# Refining a nanobody against a HicB family antitoxin

The target is a type II toxin-antitoxin system HicB family antitoxin from Avibacterium paragallinarum, possibly a single domain of it: MIFTVAVETPQNEDQAFGMAVPALCQLNYGCFSAADTVEELLPMVTEAIRLNLESMVDDGIDLTTLHDKGYAHYKTDPDYADFDSWLLVDIDLTEYLGDKQTIAIDIPDYLLKRVDRRIAEMGNIYKTRSGFFATAAHRELYAHGNPES

The starting binder is a 124-residue nanobody: QVQLQESGGGLVQPGGSLRLSCAASGRTFNEYGMGWFRQAPGKGREFVASIKIYSGRTDYTDSVKGRFTISRDNAKNTMYLQMNNLKPEDTATYYCARFDGPGPADSEDNYDHWGQGTQVTVSS

Computed backbone of the complex, before any changes:
Amino acid sequence: MIFTVAVETPQNEDQAFGMAVPALCQLNYGCFSAADTVEELLPMVTEAIRLNLESMVDDGIDLTTLHDKGYAHYKTDPDYADFDSWLLVDIDLTEYLGDKQTIAIDIPDYLLKRVDRRIAEMGNIYKTRSGFFATAAHRELYAHGNPES
Amino acid sequence: QVQLQESGGGLVQPGGSLRLSCAASGRTFNEYGMGWFRQAPGKGREFVASIKIYSGRTDYTDSVKGRFTISRDNAKNTMYLQMNNLKPEDTATYYCARFDGPGPADSEDNYDHWGQGTQVTVSS
Repeated sequence: MIFTVAVETPQNEDQAFGMAVPALCQLNYGCFSAADTVEELLPMVTEAIRLNLESMVDDGIDLTTLHDKGYAHYKTDPDYADFDSWLLVDIDLTEYLGDKQTIAIDIPDYLLKRVDRRIAEMGNIYKTRSGFFATAAHRELYAHGNPES
Repeated sequence: QVQLQESGGGLVQPGGSLRLSCAASGRTFNEYGMGWFRQAPGKGREFVASIKIYSGRTDYTDSVKGRFTISRDNAKNTMYLQMNNLKPEDTATYYCARFDGPGPADSEDNYDHWGQGTQVTVSS
């Protein structure tokens, strides 16, 4: 995935370059980094993005919903008016999501019909059987043992 | 929840100095920066100074440049405003505030936590 990075150039030698990652900030995770030199911008912000993504996975956030609006959008966004330079960083999300695997499972017919009905009712959320089961597995993995009756 | 408490305000003669402190309590994660605003009687609240935690970047309103210095002691979780060569026009209630998003540091709408304020009076 390509992330747009906003950069704020230091005003003097006592300050560092400041960085923000808009796609992650819009999700209330706040992704900020800093670097002392231009050469350090990429490694420092890459580390910040990777740490943010790891935290989001641990919190159960679906990384496939991440969206970067692009440099042209953020450059004109008042929220980024203090930033004077921009970078693009390509991060391979496979490290956090893994590759897709095809598996075969046995599901009782009545349960699968209920799943299909739910997908039809909530198509903006589940889209496919694979999507439904991935969401369900993710939810079950984060269950506290405190079921809703 | 973050709580901010200002101190160090008072009465001072023109040309004098004061140091304001803003102690933060509670968890401070996703913090981008902190700032000082002031409100004179009958006026709106105006930006004074800000500091961005990650980069150390500071910004000041033009009327205080060269006279005021913002700083932060991360170990004490405390922000300071050193005010030198004070003028009657600096008389106001001073508020510390915190922001956790990328928005402009001089816009009060981008600050999500505010202190109660401390009075600074510059009078001959």

Residues are numbered sequentially along each chain, without an antibody numbering scheme. Every structure and binding effect described here is a prediction, and nothing has been measured.

The site combines strands that carry target Glu8, Ala16 and Phe32 with neighboring loops. The nanobody's CDR1 lies against target Tyr29 and Phe32. CDR2 also touches Phe32 and forms salt bridges to target Glu8 and Asp82, while CDR3 reaches target Phe32, Asp79, Tyr80 and Phe83. Replacements are always in the binder. Each mutant is built on and compared with the baseline, the best design so far.

1. Tyr32→Trp/Lys52→Tyr. Binder Tyr32 rests against target Phe32, and Lys52 pairs with target Glu8 and Asp82. Predicted binding is far weaker, and the baseline stays. The model finds no reliable placement for the mutant. Removing a positive charge between two acids could be responsible, as could the larger ring at position 32.

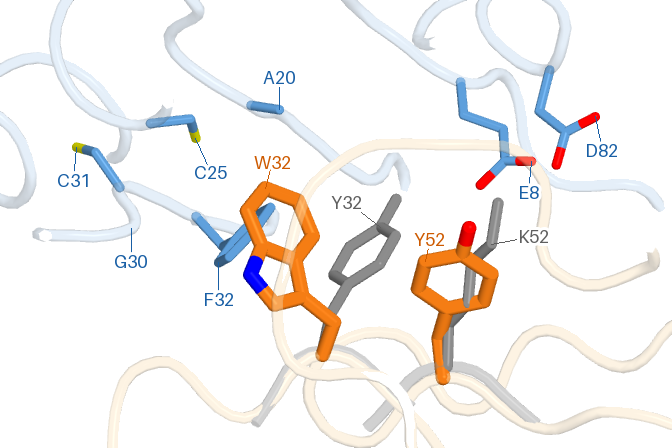
Tyr32→Trp/Lys52→Tyr laid onto the baseline's pose near target Glu8, Phe32 and Asp82, with old side chains gray, new ones orange and target residues blue. Dashes in these pictures mark polar contacts in a single prediction; the text counts only contacts that most of the models share.

2. Phe29→Ser. This CDR1 phenylalanine has no consistent contact with the target. The mutant is superior by the score and becomes the baseline. Serine makes no consistent contact here either, and binder Arg57 stops resting against target Gln15. The contacts do not explain the gain.

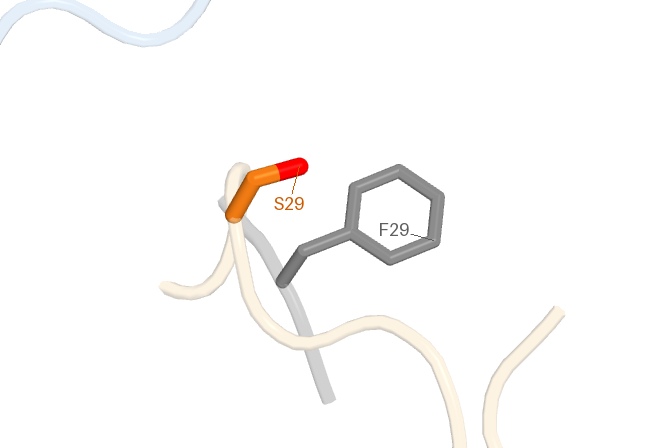
Phe29→Ser, with no target residue near enough to draw.

3. Tyr54→Arg/Pro104→Ser. Binder Tyr54 lies on target Phe32 and Ser33, while Pro104 grazes target Asp79. The pair is expected to hurt and is dropped. Arginine keeps the tyrosine's neighbors, and serine only brushes target Pro78 and Asp79. Binder Asn30 loses a hydrogen bond to the backbone of target Asn28, and Lys52 loses its salt bridge to target Asp82. Either replacement might have disturbed them.

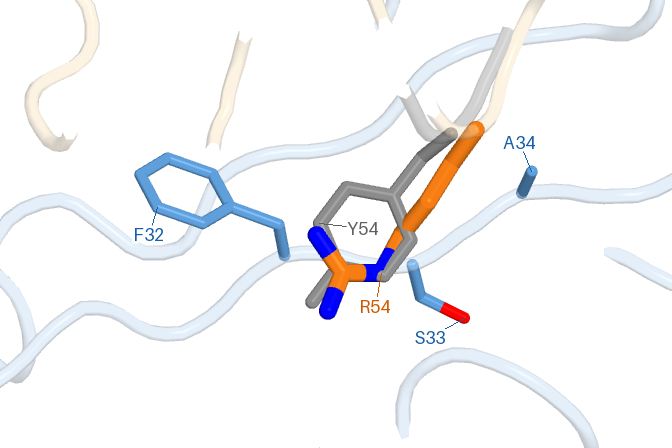
Tyr54→Arg beside target Phe32, Ser33 and Ala34.

4. Arg57→Tyr/Thr58→Arg. Binder Arg57 forms a salt bridge with target Glu8 and touches Gln11, whereas Thr58 merely skims target Gln11 and Gln15. By the model, this mutant is much less likely to bind, so it is set aside. No dependable pose emerges. An arginine moved one position along probably cannot restore the Glu8 pairing, though the two effects cannot be separated.

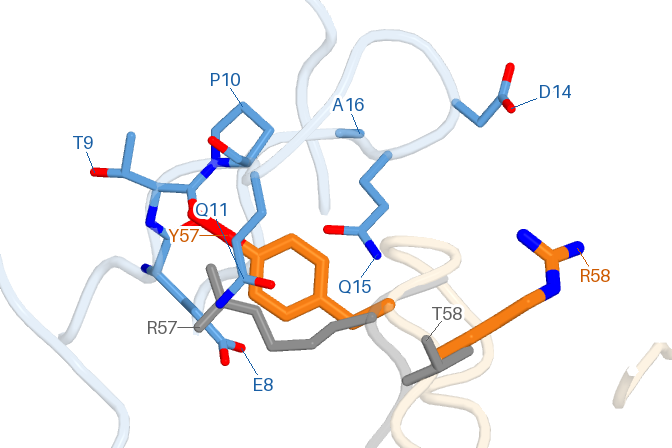
Arg57→Tyr/Thr58→Arg near target Glu8, Gln11 and Gln15.

5. Asn30→Gln. The binder's asparagine hydrogen-bonds to the backbone of target Asn28. Predicted binding is about the same, and Asn30 is retained. The longer amide gives up that bond and lightly touches target Tyr29, Gly30 and Phe32, suggesting that the bond contributes little.

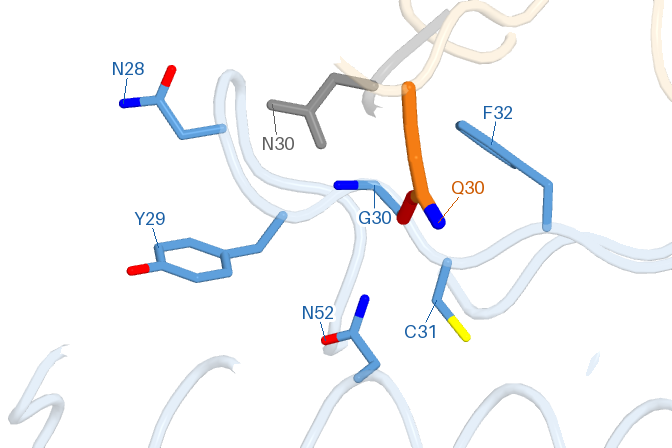
Asn30→Gln near target Asn28, Tyr29, Gly30 and Phe32.

6. Tyr54→Asp. The tyrosine ring covers target Phe32 and Ser33. This mutant is far inferior by the score and is discarded. The model cannot place it with confidence. A short carboxylate would likely shed water against this uncharged patch without gaining a partner, and the site as a whole is already acidic.

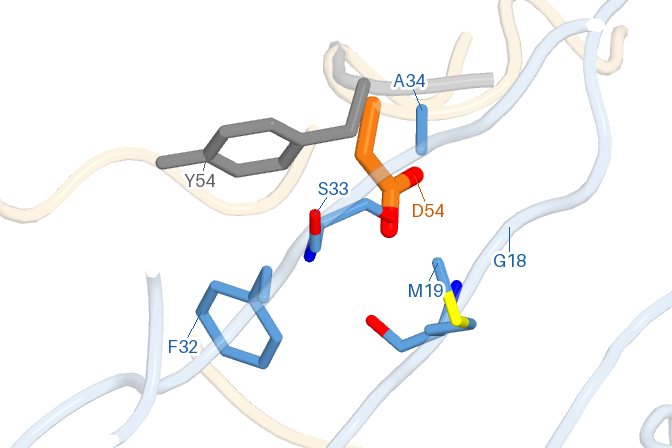
Tyr54→Asp laid onto the baseline's pose near target Phe32, Ser33 and Ala34.

7. Tyr54→Arg. The same ring on target Phe32 and Ser33 is exchanged for arginine, now with Pro104 intact. Predicted binding is weaker, leaving the baseline as it is. Arginine touches both residues, but the Lys52 salt bridge to target Asp82 disappears, as does the backbone hydrogen bond from binder Gly103 to target Asp79. Arg54 alone could thus account for the loss in mutant 3, and this patch seems to disfavor either charge.

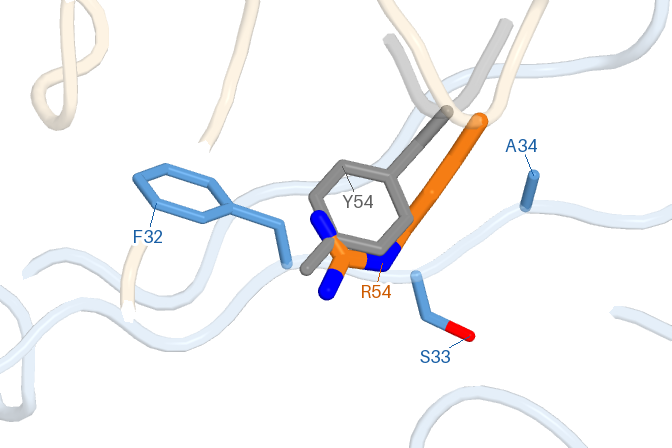
Tyr54→Arg against target Phe32, Ser33 and Ala34.

8. Ser55→Trp. Binder Ser55 shares a backbone-to-backbone hydrogen bond with target Ala16. The score is essentially level, so serine stays. Tryptophan hydrogen-bonds to target Glu8 and lies against Phe17, Gly18, Phe32 and Phe83. Binder Ala105 gains a backbone hydrogen bond to target Asp82, but binder Asp59 approaches target Glu8. That repulsion and the lost Ala16 bond may cancel the gains.

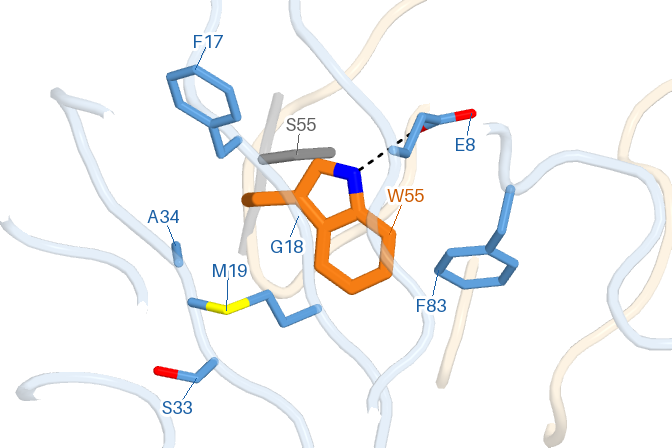
Ser55→Trp among target Glu8, Phe17, Gly18 and Phe83.

9. Phe99→Arg/Gly103→Ala. In CDR3, Phe99 has no lasting target contact, and Gly103 bonds backbone to backbone with target Asp79. Predicted binding is stronger, and both replacements enter the baseline. Alanine keeps the bond and adds packing against Asp79, while Arg99 stays clear of the target. Binder Arg57 regains target Gln15, and Ser55 loses its bond to target Ala16. Alanine may stiffen the loop and arginine may complement the acidic target from a distance, but neither is tested alone.

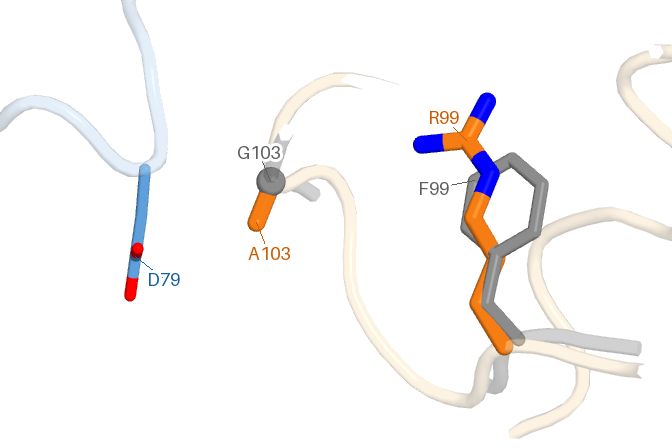
Phe99→Arg/Gly103→Ala with target Asp79.

10. Ser29→Arg/Asn30→Asp. In the current baseline, Ser29 hydrogen-bonds to the backbone of target Asn28, and Asn30 rests on target Asn28 and Tyr29. By the model, the mutant is more likely to bind, and it takes over as baseline. Arg29 keeps the hydrogen bond, lies along target Tyr29 and reaches target Asp59 for a salt bridge. Asp30 retains the asparagine's packing, and binder Arg27 now meets target Asn28. The new charge pair is a plausible cause, although Asp30 may contribute.

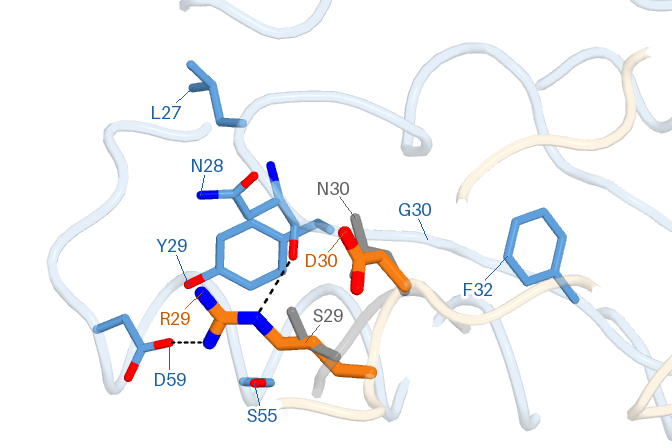
Ser29→Arg/Asn30→Asp near target Asn28, Tyr29 and Asp59.

11. Tyr54→Pro. Binder Tyr54 still sits on target Phe32 and Ser33. The replacement is expected to make little difference and is not adopted. Proline covers the same residues, and binder Arg29 adds a backbone hydrogen bond to target Gly30. An uncharged side chain apparently suffices here, even without an aromatic ring.

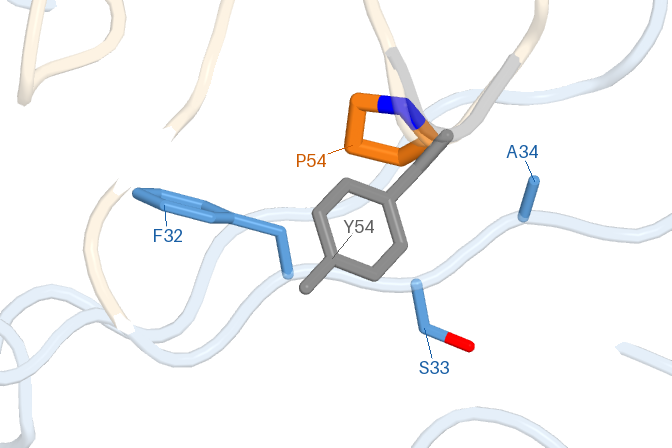
Tyr54→Pro beside target Phe32, Ser33 and Ala34.

12. Tyr54→Ile/Ser55→Ala. Next to the tyrosine on target Phe32 and Ser33, binder Ser55 just brushes target Ala16, Phe17, Gly18 and Ala34. Predicted binding holds steady, and the baseline stands. Isoleucine shifts toward target Ser33 and Ala34, and alanine keeps the serine's light contacts. Lys52 loses its bridge to target Asp82, which suggests that this particular pairing can be spared.

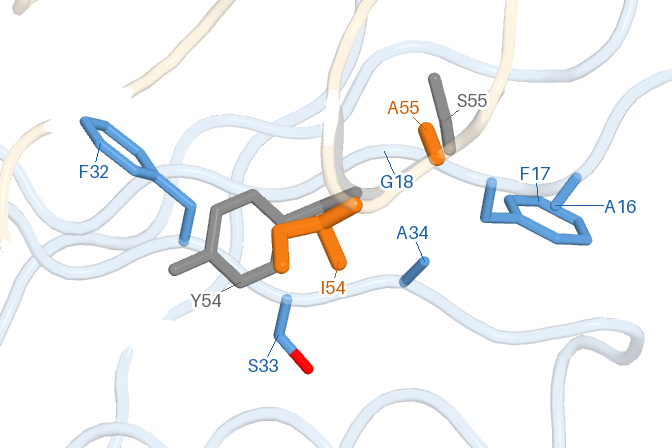
Tyr54→Ile/Ser55→Ala near target Ala16, Phe17, Ser33 and Ala34.

13. Glu31→Ala/Pro104→His. Binder Glu31 grazes target Phe32, and Pro104 sits against target Asp79. The pair is expected to hurt greatly and is rejected. Alanine still grazes Phe32, but histidine leaves Asp79 and only skims target Pro78, Ala81 and Asp82. Binder residues 27, 29 and 30 lose contacts with target Asn28, despite gains for Tyr32, Lys52 and Ser55. Without proline's rigidity, CDR3 may seat differently, though Ala31 could also unsettle CDR1.

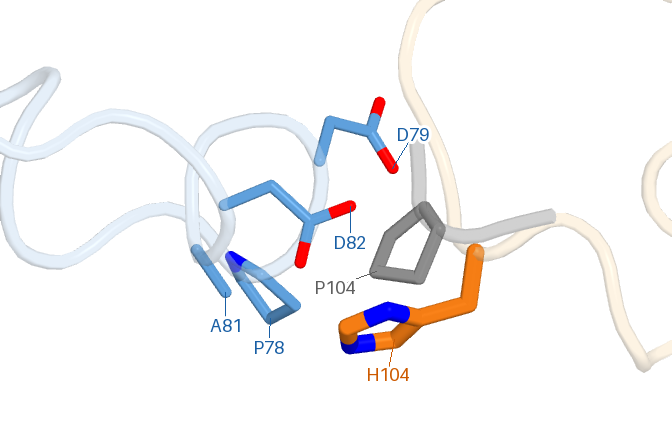
Pro104→His near target Pro78, Asp79, Ala81 and Asp82.

14. Lys52→Thr/Pro104→Arg. The binder's lysine bridges target Glu8 and Asp82, and its proline leans on target Asp79. Predicted binding is much weaker, so neither replacement is kept. Both new residues lack stable target contacts. Binder Arg57 loses a hydrogen bond to the backbone of target Thr9, while Ser55 recovers its bond to target Ala16. Threonine has neither lysine's reach nor its charge, and Arg104 finds no partner among the nearby acids. Either could explain the loss.

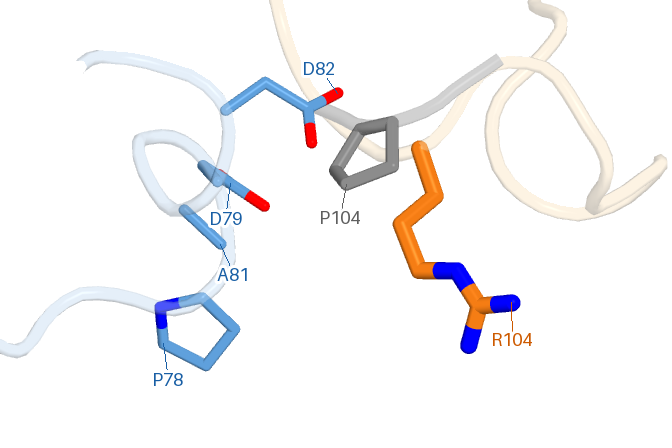
Pro104→Arg near target Pro78, Asp79, Ala81 and Asp82.

15. Arg29→Phe/Tyr54→Ile. Binder Arg29 engages target Asn28, Tyr29 and Asp59, and Tyr54 covers target Phe32 and Ser33. By the score, the mutant is markedly inferior, and the baseline is unchanged. Phenylalanine makes only glancing contact with target Asn28, Tyr29 and Gly30. Isoleucine packs against target Phe32, Ser33 and Ala34, and Lys52 again lets go of target Asp82. Since Ile54 was tolerated in mutant 12, suspicion falls on position 29, where phenylalanine cannot supply arginine's polar interactions.

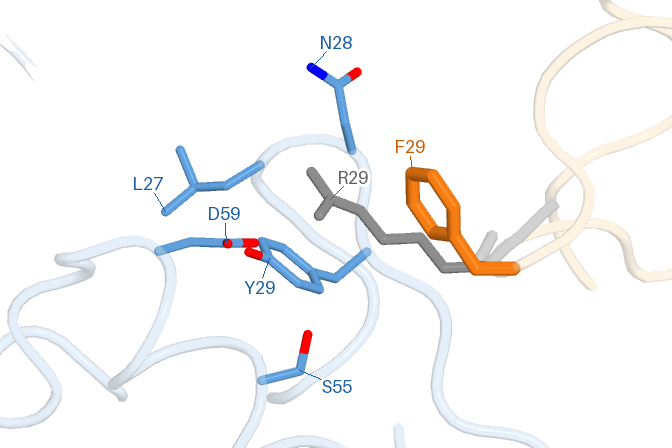
Arg29→Phe near target Asn28, Tyr29 and Asp59.

16. Asp30→Ser/Ser55→Asp. Binder Asp30 lies against target Asn28 and Tyr29, while Ser55 lightly touches the target around Ala16 to Gly18. The model makes this mutant far less likely to bind, and it is not carried forward. Ser30 hydrogen-bonds to the backbone of target Gly30, and Asp55 lands close to target Glu8. Binder Arg27 and Arg29 lose contacts with target Asn28, and Lys52 loses target Asp82. Repulsion from Glu8 is a likely factor, since neutral residues were tolerated at position 55, but Ser30 may share the blame.

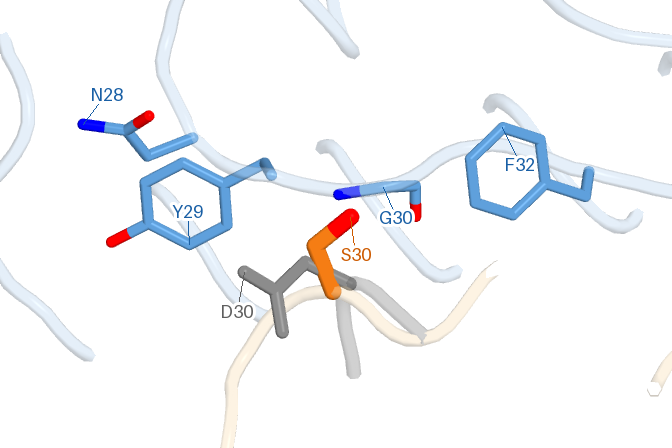
Asp30→Ser near target Asn28, Tyr29, Gly30 and Phe32.

17. Tyr32→Ile. The binder's tyrosine rests against target Phe32. Predicted binding is far weaker, and Tyr32 remains. Isoleucine still touches Phe32 and CDR2 gains some contacts, but binder Arg27, Arg29 and Asp30 lose interactions with target Asn28 or Tyr29. The tyrosine's particular shape probably helps hold CDR1 against that target loop.

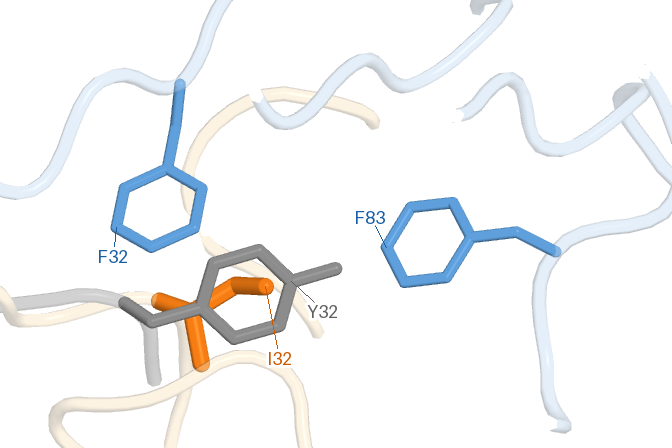
Tyr32→Ile beside target Phe32 and Phe83.

The best design overall is mutant 10, which carries Phe29→Arg/Asn30→Asp/Phe99→Arg/Gly103→Ala relative to the start. Its interface is modelled with confidence, and its predicted binding is far stronger than that of the starting nanobody.

Its sequence is: QVQLQESGGGLVQPGGSLRLSCAASGRTRDEYGMGWFRQAPGKGREFVASIKIYSGRTDYTDSVKGRFTISRDNAKNTMYLQMNNLKPEDTATYYCARRDGPAPADSEDNYDHWGQGTQVTVSS

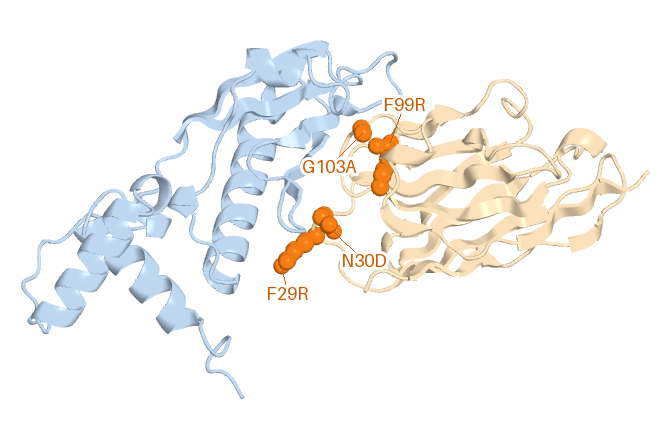
The final complex, with the target pale blue, the binder pale orange and side chains that differ from the start as orange spheres.

For this target, the predictions favor long, positive side chains that reach its acids: binder Arg29 for target Asp59, Lys52 for target Glu8 and Asp82, and Arg57 for target Glu8. Arg57 also hydrogen-bonds to target Gln15 and the backbones of Thr9 and Ala16. These three positions fare badly when replaced, though always alongside another change.

Around target Phe32, the predictions favor tyrosine at binder position 32 and an uncharged residue at 54, where tyrosine, proline and isoleucine all serve. Position 55 accepts small or large neutral side chains. Binder Arg27 and Asp30 help Arg29 cover the target's Asn28–Tyr29 loop. In CDR3, the favored arrangement is compact: Pro102, never varied, sits on target Ala20, Tyr80 and Phe83, with Ala103 and Pro104 against target Asp79. Arg99 comes with Ala103 but has no steady contact of its own.

The predictions argue against either charge at binder position 54 and against isoleucine at 32. They also disfavor phenylalanine at 29 and, less certainly, an acid at 55 or the loss of Pro104.